User: The target is a LytTR family transcriptional regulator DNA-binding domain-containing protein from Phocaeicola plebeius.

Target sequence: MGNLRVLHSNHIGYFKYISTKKSWEIALTDGSFVRLKGNLRAKNLCAYNDRFIQIHQSYIINIQYLCMIQNNHCIMYPPFHHIYELCISQKYKRELTAYFYQF

Starting minibinder: RKIYYNFHIPVPEEEMDEETKKKVEELAEKYGAEYPPYPFTDEKGEKKYSVGFLLEKKEGESDEEFRQRIIELIKEFAGEDNPQAKEYLKKLQ

In silico complex, binder last:
């Protein structure tokens, strides 16, 4: 796991796959991004921490920051509250919602 | 399957002193929770911290026991009079 081993999971908001670079990128809580090595796949990232849940072929979120699901998007708590690109594909929707306690 | 509950409470920047940070760490440990207390600026331009707690339902813990653990954490961190805490407690109770 390239730079992933030196990052505390609490500083990771989400992963985004960058097709032009064929690699995953991490969005951090300080507003910076870390590019991962191109040999890492989504299953490797999700296995790193139980809180990393894939929501789309191009997005993995840290559920620690998940506020709500609205219009097939993950709406996040600060500092990710202005991120609007976290769409949920149908393949992942049922599994994602099953992770949360329902009152 | 793992089951989670996640809530965040905003705290004004000036109230997020070292004593409060220590209280958050102590409560997270006491209640088996993780937290992401990071600063943000709200829609009115006021600087705040988002204090979050992520709880995982324990093996062997009933739904009622998990719910009570969440309720007690909210009460001990924010108190019942905190506006955001009231909203969470209304749904949990």
């Amino acid at each position: 796991m390239g730079n992933l081993r030196v990052l505390h999971s609490n500083h990771i908001g989400y992963f985004k796959y960058i097709s032009t670079k064929k690699s995953w990128e991490i969005a951090l809580t300080d507003g910076s991004f870390v590019r991962l090595k191109g040999n890492l796949r989504a299953k490797n990232l999700c296995a790193y921490n139980d809180r990393f849940i894939q929501i789309h072929q191009s997005y993995i979120i840290n559920i620690q920051y998940l506020c709500m699901i609205q219009n097939n998007h993950c709406i996040m708590y600060p500092p990710f509250h202005h991120i609007y690109e976290l769409c949920i594909s149908q393949k992942y929707k049922r599994e994602l919602t099953a992770y949360f306690y329902q009152f | 399957r793992k089951i989670y509950y996640n809530f965040h409470i905003p705290v004004p920047e000036e109230e997020m002193d070292e004593e409060t940070k220590k209280k958050v760490e102590e409560l997270a440990e006491k209640y088996g929770a993780e937290y992401p207390p990071y600063p943000f600026t709200d829609e009115k331009g006021e600087k705040k911290y988002s204090v979050g707690f992520l709880l995982e339902k324990k093996e062997g813990e009933s739904d009622e026991e998990f719910r009570q653990r969440i309720i007690e954490l909210i009460k001990e961190f924010a108190g019942e009079d905190n506006p955001q805490a009231k909203e969470y407690l209304k749904k949990l109770q």

Expert: All structures and binding effects here are model predictions, and experiments might show otherwise.

User: The first candidate is I3T. The binder's I3, in a loop, rests against the target's Y101.

Expert: It ranks lower. T3 still meets Y101, but binder Y4 loses target F100. Threonine probably offers the aromatic ring too little hydrophobic surface.

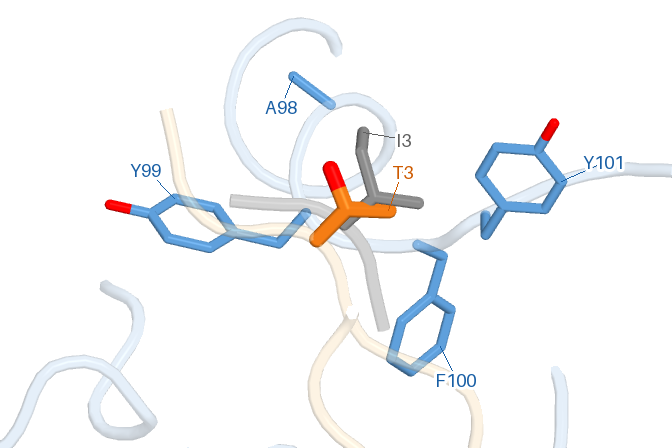
I3T near A98 to Y101, with the old side chain gray, the new one orange and target residues blue. Each close-up shows one of several predicted models, with close polar atoms joined by dashes; the discussion ignores those that don't recur across predictions.

User: What about P36T? This second-strand proline only grazes target Q64.

Expert: This is a better predicted binder and becomes the baseline. T36 lies against target N10 and Q64, hydrogen bonding to the latter, and binder Y4 gains a hydrogen bond to target R51. A small polar residue plausibly suits these amide neighbors.

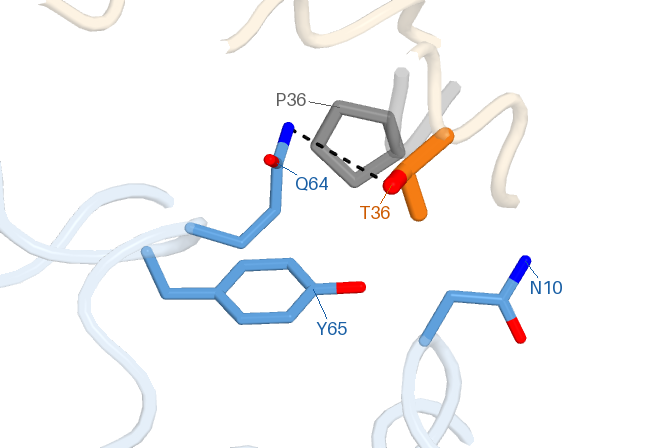
P36T with target N10, Q64 and Y65.

User: And E56R, in the third strand? E56 hardly reaches target R51.

Expert: The candidate ranks lower. R56 forms a salt bridge with target D50 but sits near R51, which binder Y4 no longer contacts. Repulsion between the arginines may outweigh the new bridge.

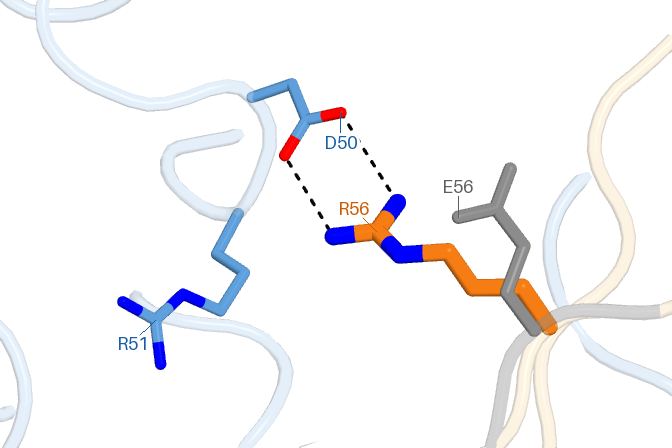
E56R with target D50 and R51.

User: How does I3L fare, where I3 touches target Y101?

Expert: It ranks about level, so I3 stays. Leucine keeps the contact, suggesting that either large aliphatic side chain serves.

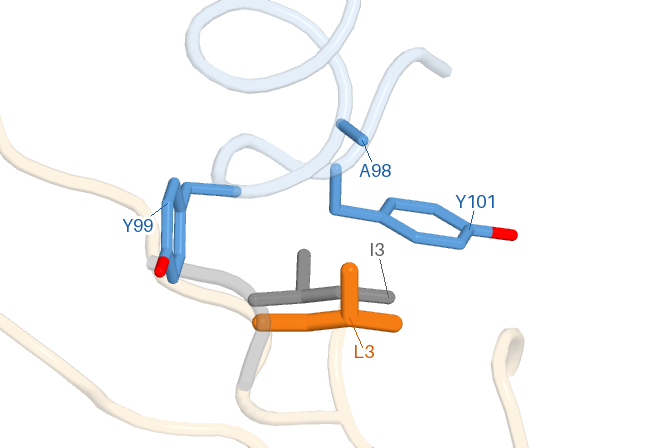
I3L with target A98, Y99 and Y101.

User: Next is T36I/F66A/I70E. T36 contacts target N10 and Q64. In the second helix, F66 skims target Y101 and F103, and I70 leans on F103.

Expert: By the model, it is much less likely to bind. I36 retains only Q64, without the hydrogen bond, and neither A66 nor E70 holds a steady target contact. Lost polar pairing and lost hydrophobic packing could both contribute.

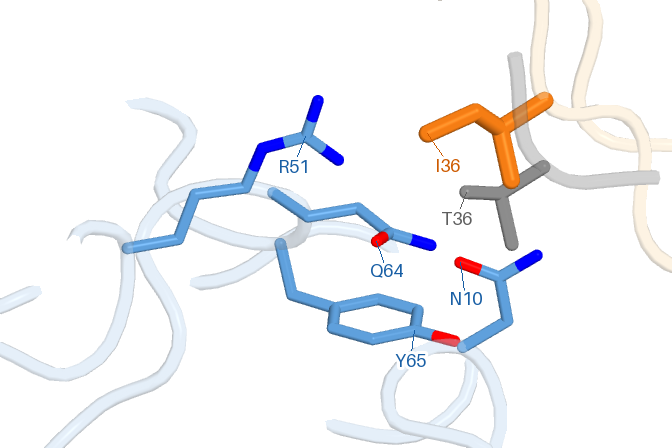
T36I with target N10, R51, Q64 and Y65.

User: What of K2Y/H8R/G52K? K2 forms a salt bridge with target D50. H8 hydrogen bonds to the backbone of target Q64 and touches Y65 and Y77, while G52 barely meets Q64.

Expert: It ranks far lower, and the model cannot place it reliably. Crowding near Q64 or loss of the bridge is possible, but no single mutation can be blamed.

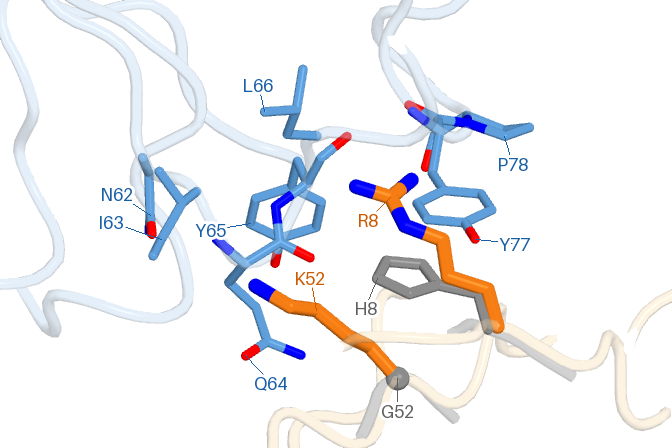
H8R and G52K overlaid on the earlier pose, near target Q64, Y65 and Y77.

User: And F7K? F7, in the first strand, just brushes target Y77.

Expert: It is a far poorer predicted binder, with no dependable pose. So light a contact doesn't explain that; F7 may instead support the binder's own fold.

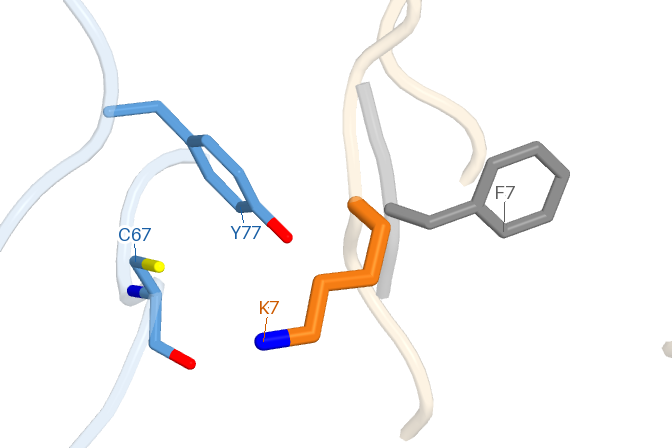
F7K overlaid on the earlier pose, with target C67 and Y77.

User: Then F7Q/Y38R/F53M. F7 and F53 graze target Y77 and Q64, respectively. Y38 lies on target Y65, P78 and P79, hydrogen bonding to the P78 backbone.

Expert: The ranking falls sharply, and the binder's placement is uncertain. Removing these aromatic rings together might undermine both the fold and the interface.

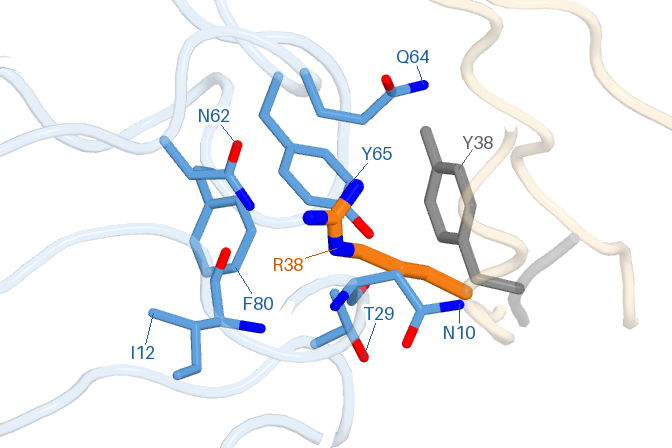
Y38R overlaid on the earlier pose, near target N10, T29 and Y65.

User: How about F7L/E34S/I70L? F7 brushes target Y77, E34 makes a salt bridge with target R51, and I70 touches target F103.

Expert: This one ranks lower. L7 has no steady target contact, L70 keeps F103, and S34 hydrogen bonds to R51 and Q64. Binder Y4 loses R51. Neutral hydrogen bonds may not replace the charge pair, though the other mutations could also matter.

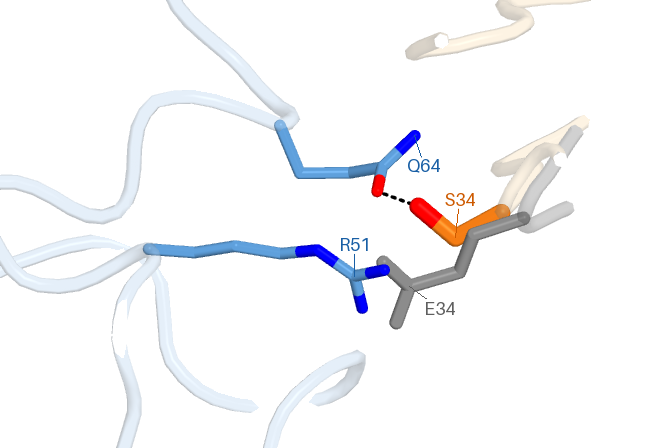
E34S with target R51 and Q64.

User: Next, T36Q/Y38H/R67K. T36 meets target N10 and Q64, Y38 covers target Y65, P78 and P79, and R67 rests on target F103.

Expert: The model finds it less likely to bind. Q36 keeps only N10. H38 hydrogen bonds to Y65 and touches P79 but loses P78, while K67 retains F103. The second strand seems to fit less well, though no mutation is isolated.

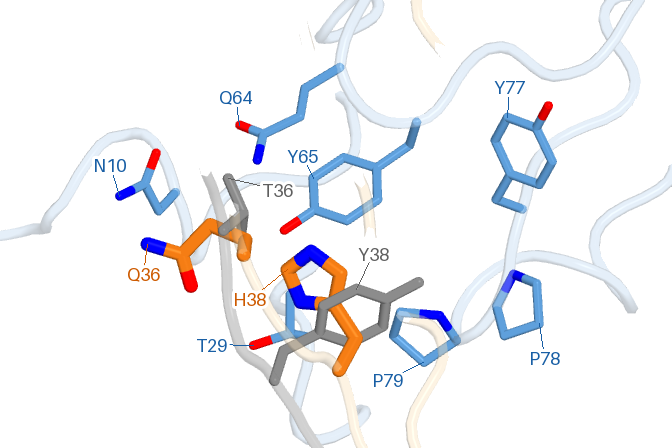
Y38H and T36Q with target N10, Q64, Y65, P78 and P79.

User: And H8F? H8 bonds to the backbone of target Q64 and sits against Y65 and Y77.

Expert: It is a poorer predicted binder. F8 touches only Y77. Its ring cannot donate the hydrogen bond that histidine does, which likely accounts for the drop.

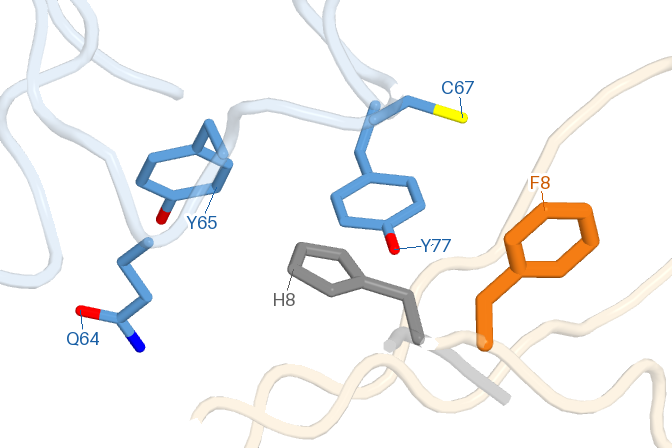
H8F with target Q64, Y65 and Y77.

User: What does L54D do? L54, in the third strand, lies against target R51.

Expert: It ranks far higher and is the new baseline. D54 forms a salt bridge with R51 and touches target Q64. Binder Y38 gains target N10 and T29, while T36 loses its hydrogen bond to Q64. The charge pairing may help, as may the rearranged contacts.

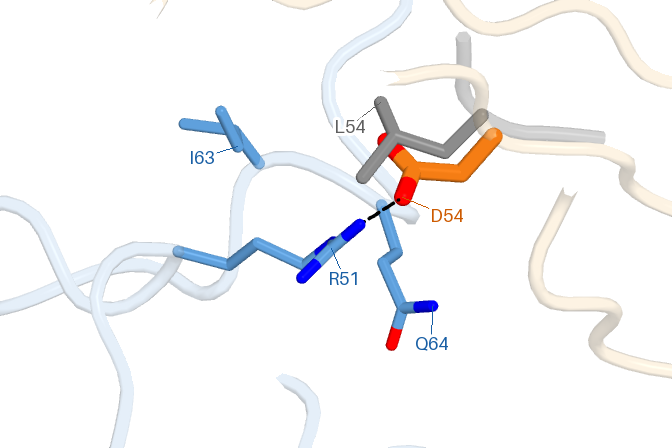
L54D with target R51, I63 and Q64.

User: Now N6Y/Y38R/F40M. N6 hydrogen bonds to the target backbone at I63 and L66. Y38 contacts target N10, H11, T29 and Y65, and F40 covers target P78 and H81.

Expert: It is far less likely to bind, by the model, and no trustworthy pose emerges. Tyrosine probably cannot reproduce asparagine's backbone bonds, but the lost rings at 38 and 40 may matter too.

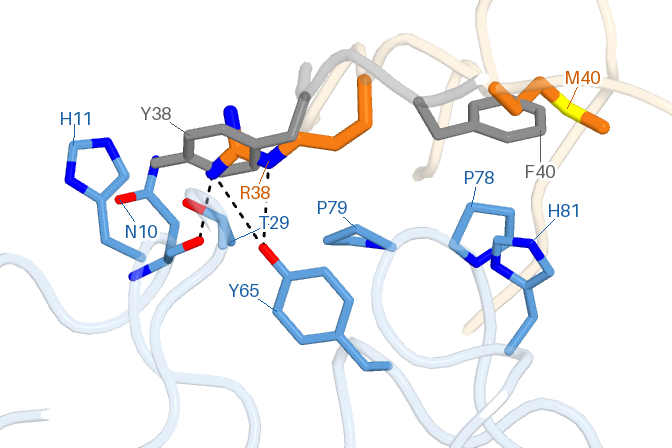
Y38R and F40M with target N10, H11, T29, P78 and H81.

User: What about E56R on this baseline? E56 is still only marginally touching target R51.

Expert: It ranks much lower. R56 again pairs with target D50 while approaching R51, and binder K2 and Y4 lose their packing on D50 and R51, respectively. Extra positive charge appears to disturb this patch.

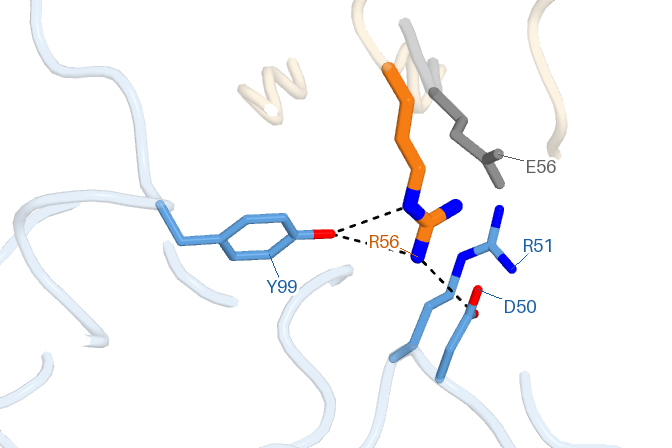
E56R with target D50, R51 and Y99.

User: And T36I alone? T36 now touches target N10, Q64 and Y65.

Expert: The result is a much poorer predicted binder. I36 keeps Q64 and Y65 but loses N10. That modest change doesn't fully explain the drop; a larger, nonpolar side chain may sit badly among the amides.

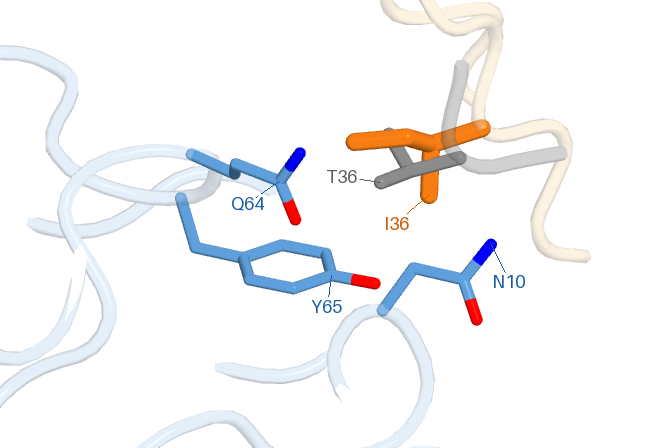
T36I with target N10, Q64 and Y65.

User: Next is D54L/D63N/D81E. D54 pairs with target R51 and touches Q64. The binder's D63 grazes target F103, and D81, in a loop, has no steady target contact.

Expert: It ranks higher, and all three mutations carry forward. L54 lies against target R51, I63 and Q64, N63 meets target Y101, and E81 still makes no steady contact. The salt bridge at 54 thus looks dispensable here. Since leucine alone ranks far below aspartate, the gain presumably involves N63, E81 or both.

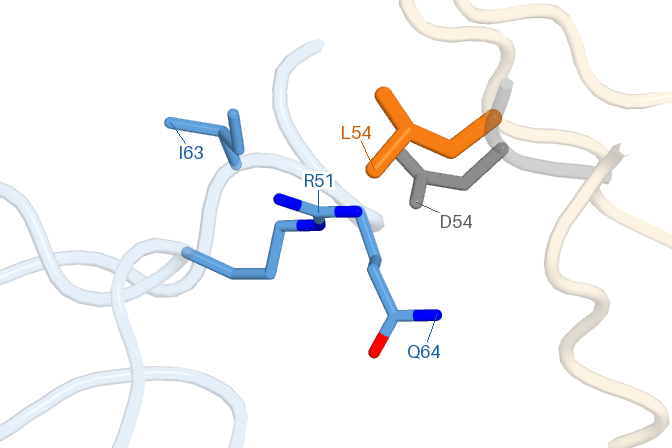
D54L with target R51, I63 and Q64.

User: How about F40L? F40 sits on target P78, P79 and H81.

Expert: The ranking hardly moves, so F40 stays. L40 keeps P79 and picks up target T29 in place of the others, suggesting that this surface accepts different hydrophobic shapes.

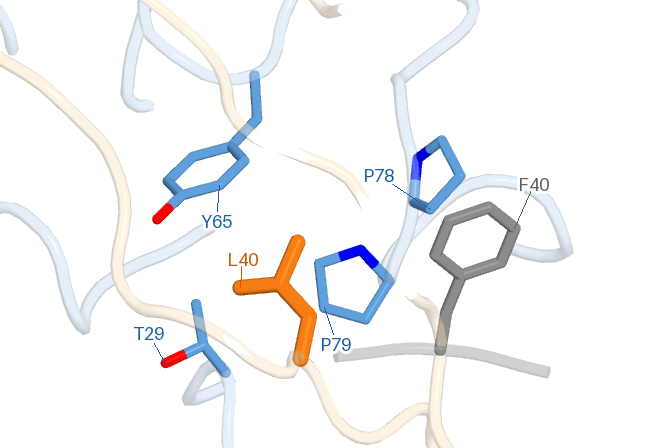
F40L with target T29, Y65, P78 and P79, the old binder overlaid on the new pose.

User: And K91I? K91, in the third helix, scarcely reaches target F103.

Expert: It is about as likely to bind, by the model, and the baseline stands. I91 is just as peripheral, which probably explains the indifference.

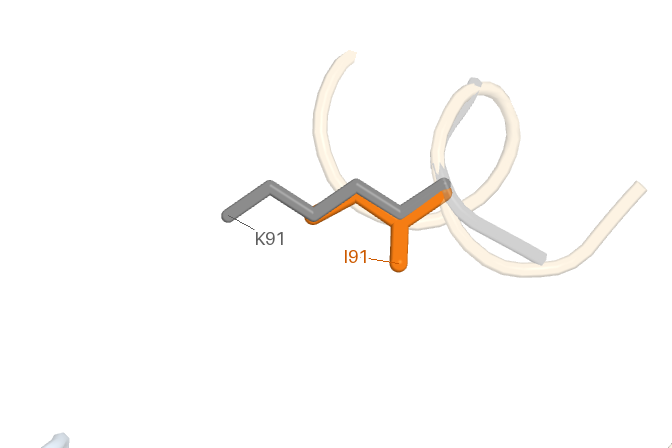
K91I, with no target residue close enough to draw.

User: What about Y35H? Y35 only skims target N10 and Q64.

Expert: It ranks lower, although H35 skims the same residues. Binder E34 loses a hydrogen bond to Q64, but that also happens with F40L and K91I, so the contacts leave this unexplained.

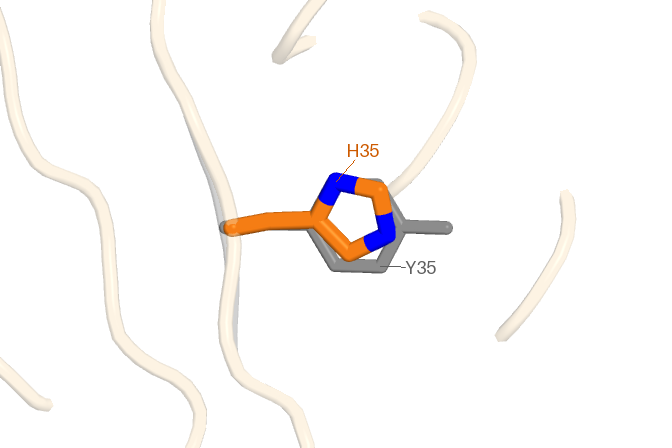
Y35H, with no target residue close enough to draw.

User: Which design is best overall, and what does this target want?

Expert: The best carries P36T/D63N/D81E, with leucine restored at 54. It ranks far above the start, and its predicted interface is confident.

Final sequence: RKIYYNFHIPVPEEEMDEETKKKVEELAEKYGAEYTPYPFTDEKGEKKYSVGFLLEKKEGESNEEFRQRIIELIKEFAGEENPQAKEYLKKLQ

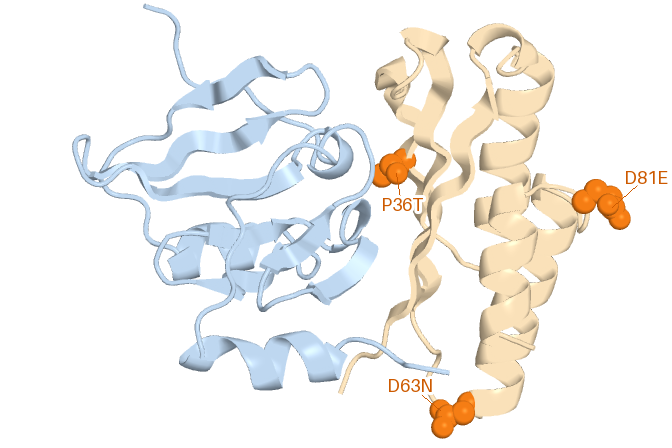
The final complex, target pale blue and binder pale orange, with side chains that differ from the start as orange spheres.

The predictions favor a first strand that grips the target's backbone: binder Y4 pairs with Y99 and Y101, N6 bonds to I63, Q64 and L66, and H8 donates a hydrogen bond to Q64. Along the second strand, they favor small, polar threonine at 36, and phenylalanine or leucine at 40 near target P79. Binder Y38 reaches target N10, H11 and T29, though it is never changed alone.

Around target R51, the favored design places acidic E34 and E56, with K2 pairing with target D50; position 54 can hold aspartate or leucine, depending on the rest of the binder. Target Y101 and F103 appear to want hydrophobic cover, from isoleucine or leucine at 3 and from binder Y5, F66, I70 and L92.

The predictions argue against arginine at 56, isoleucine at 36, phenylalanine at 8 and threonine at 3. They also favor keeping binder F7 and Y35, even though both hardly touch the target.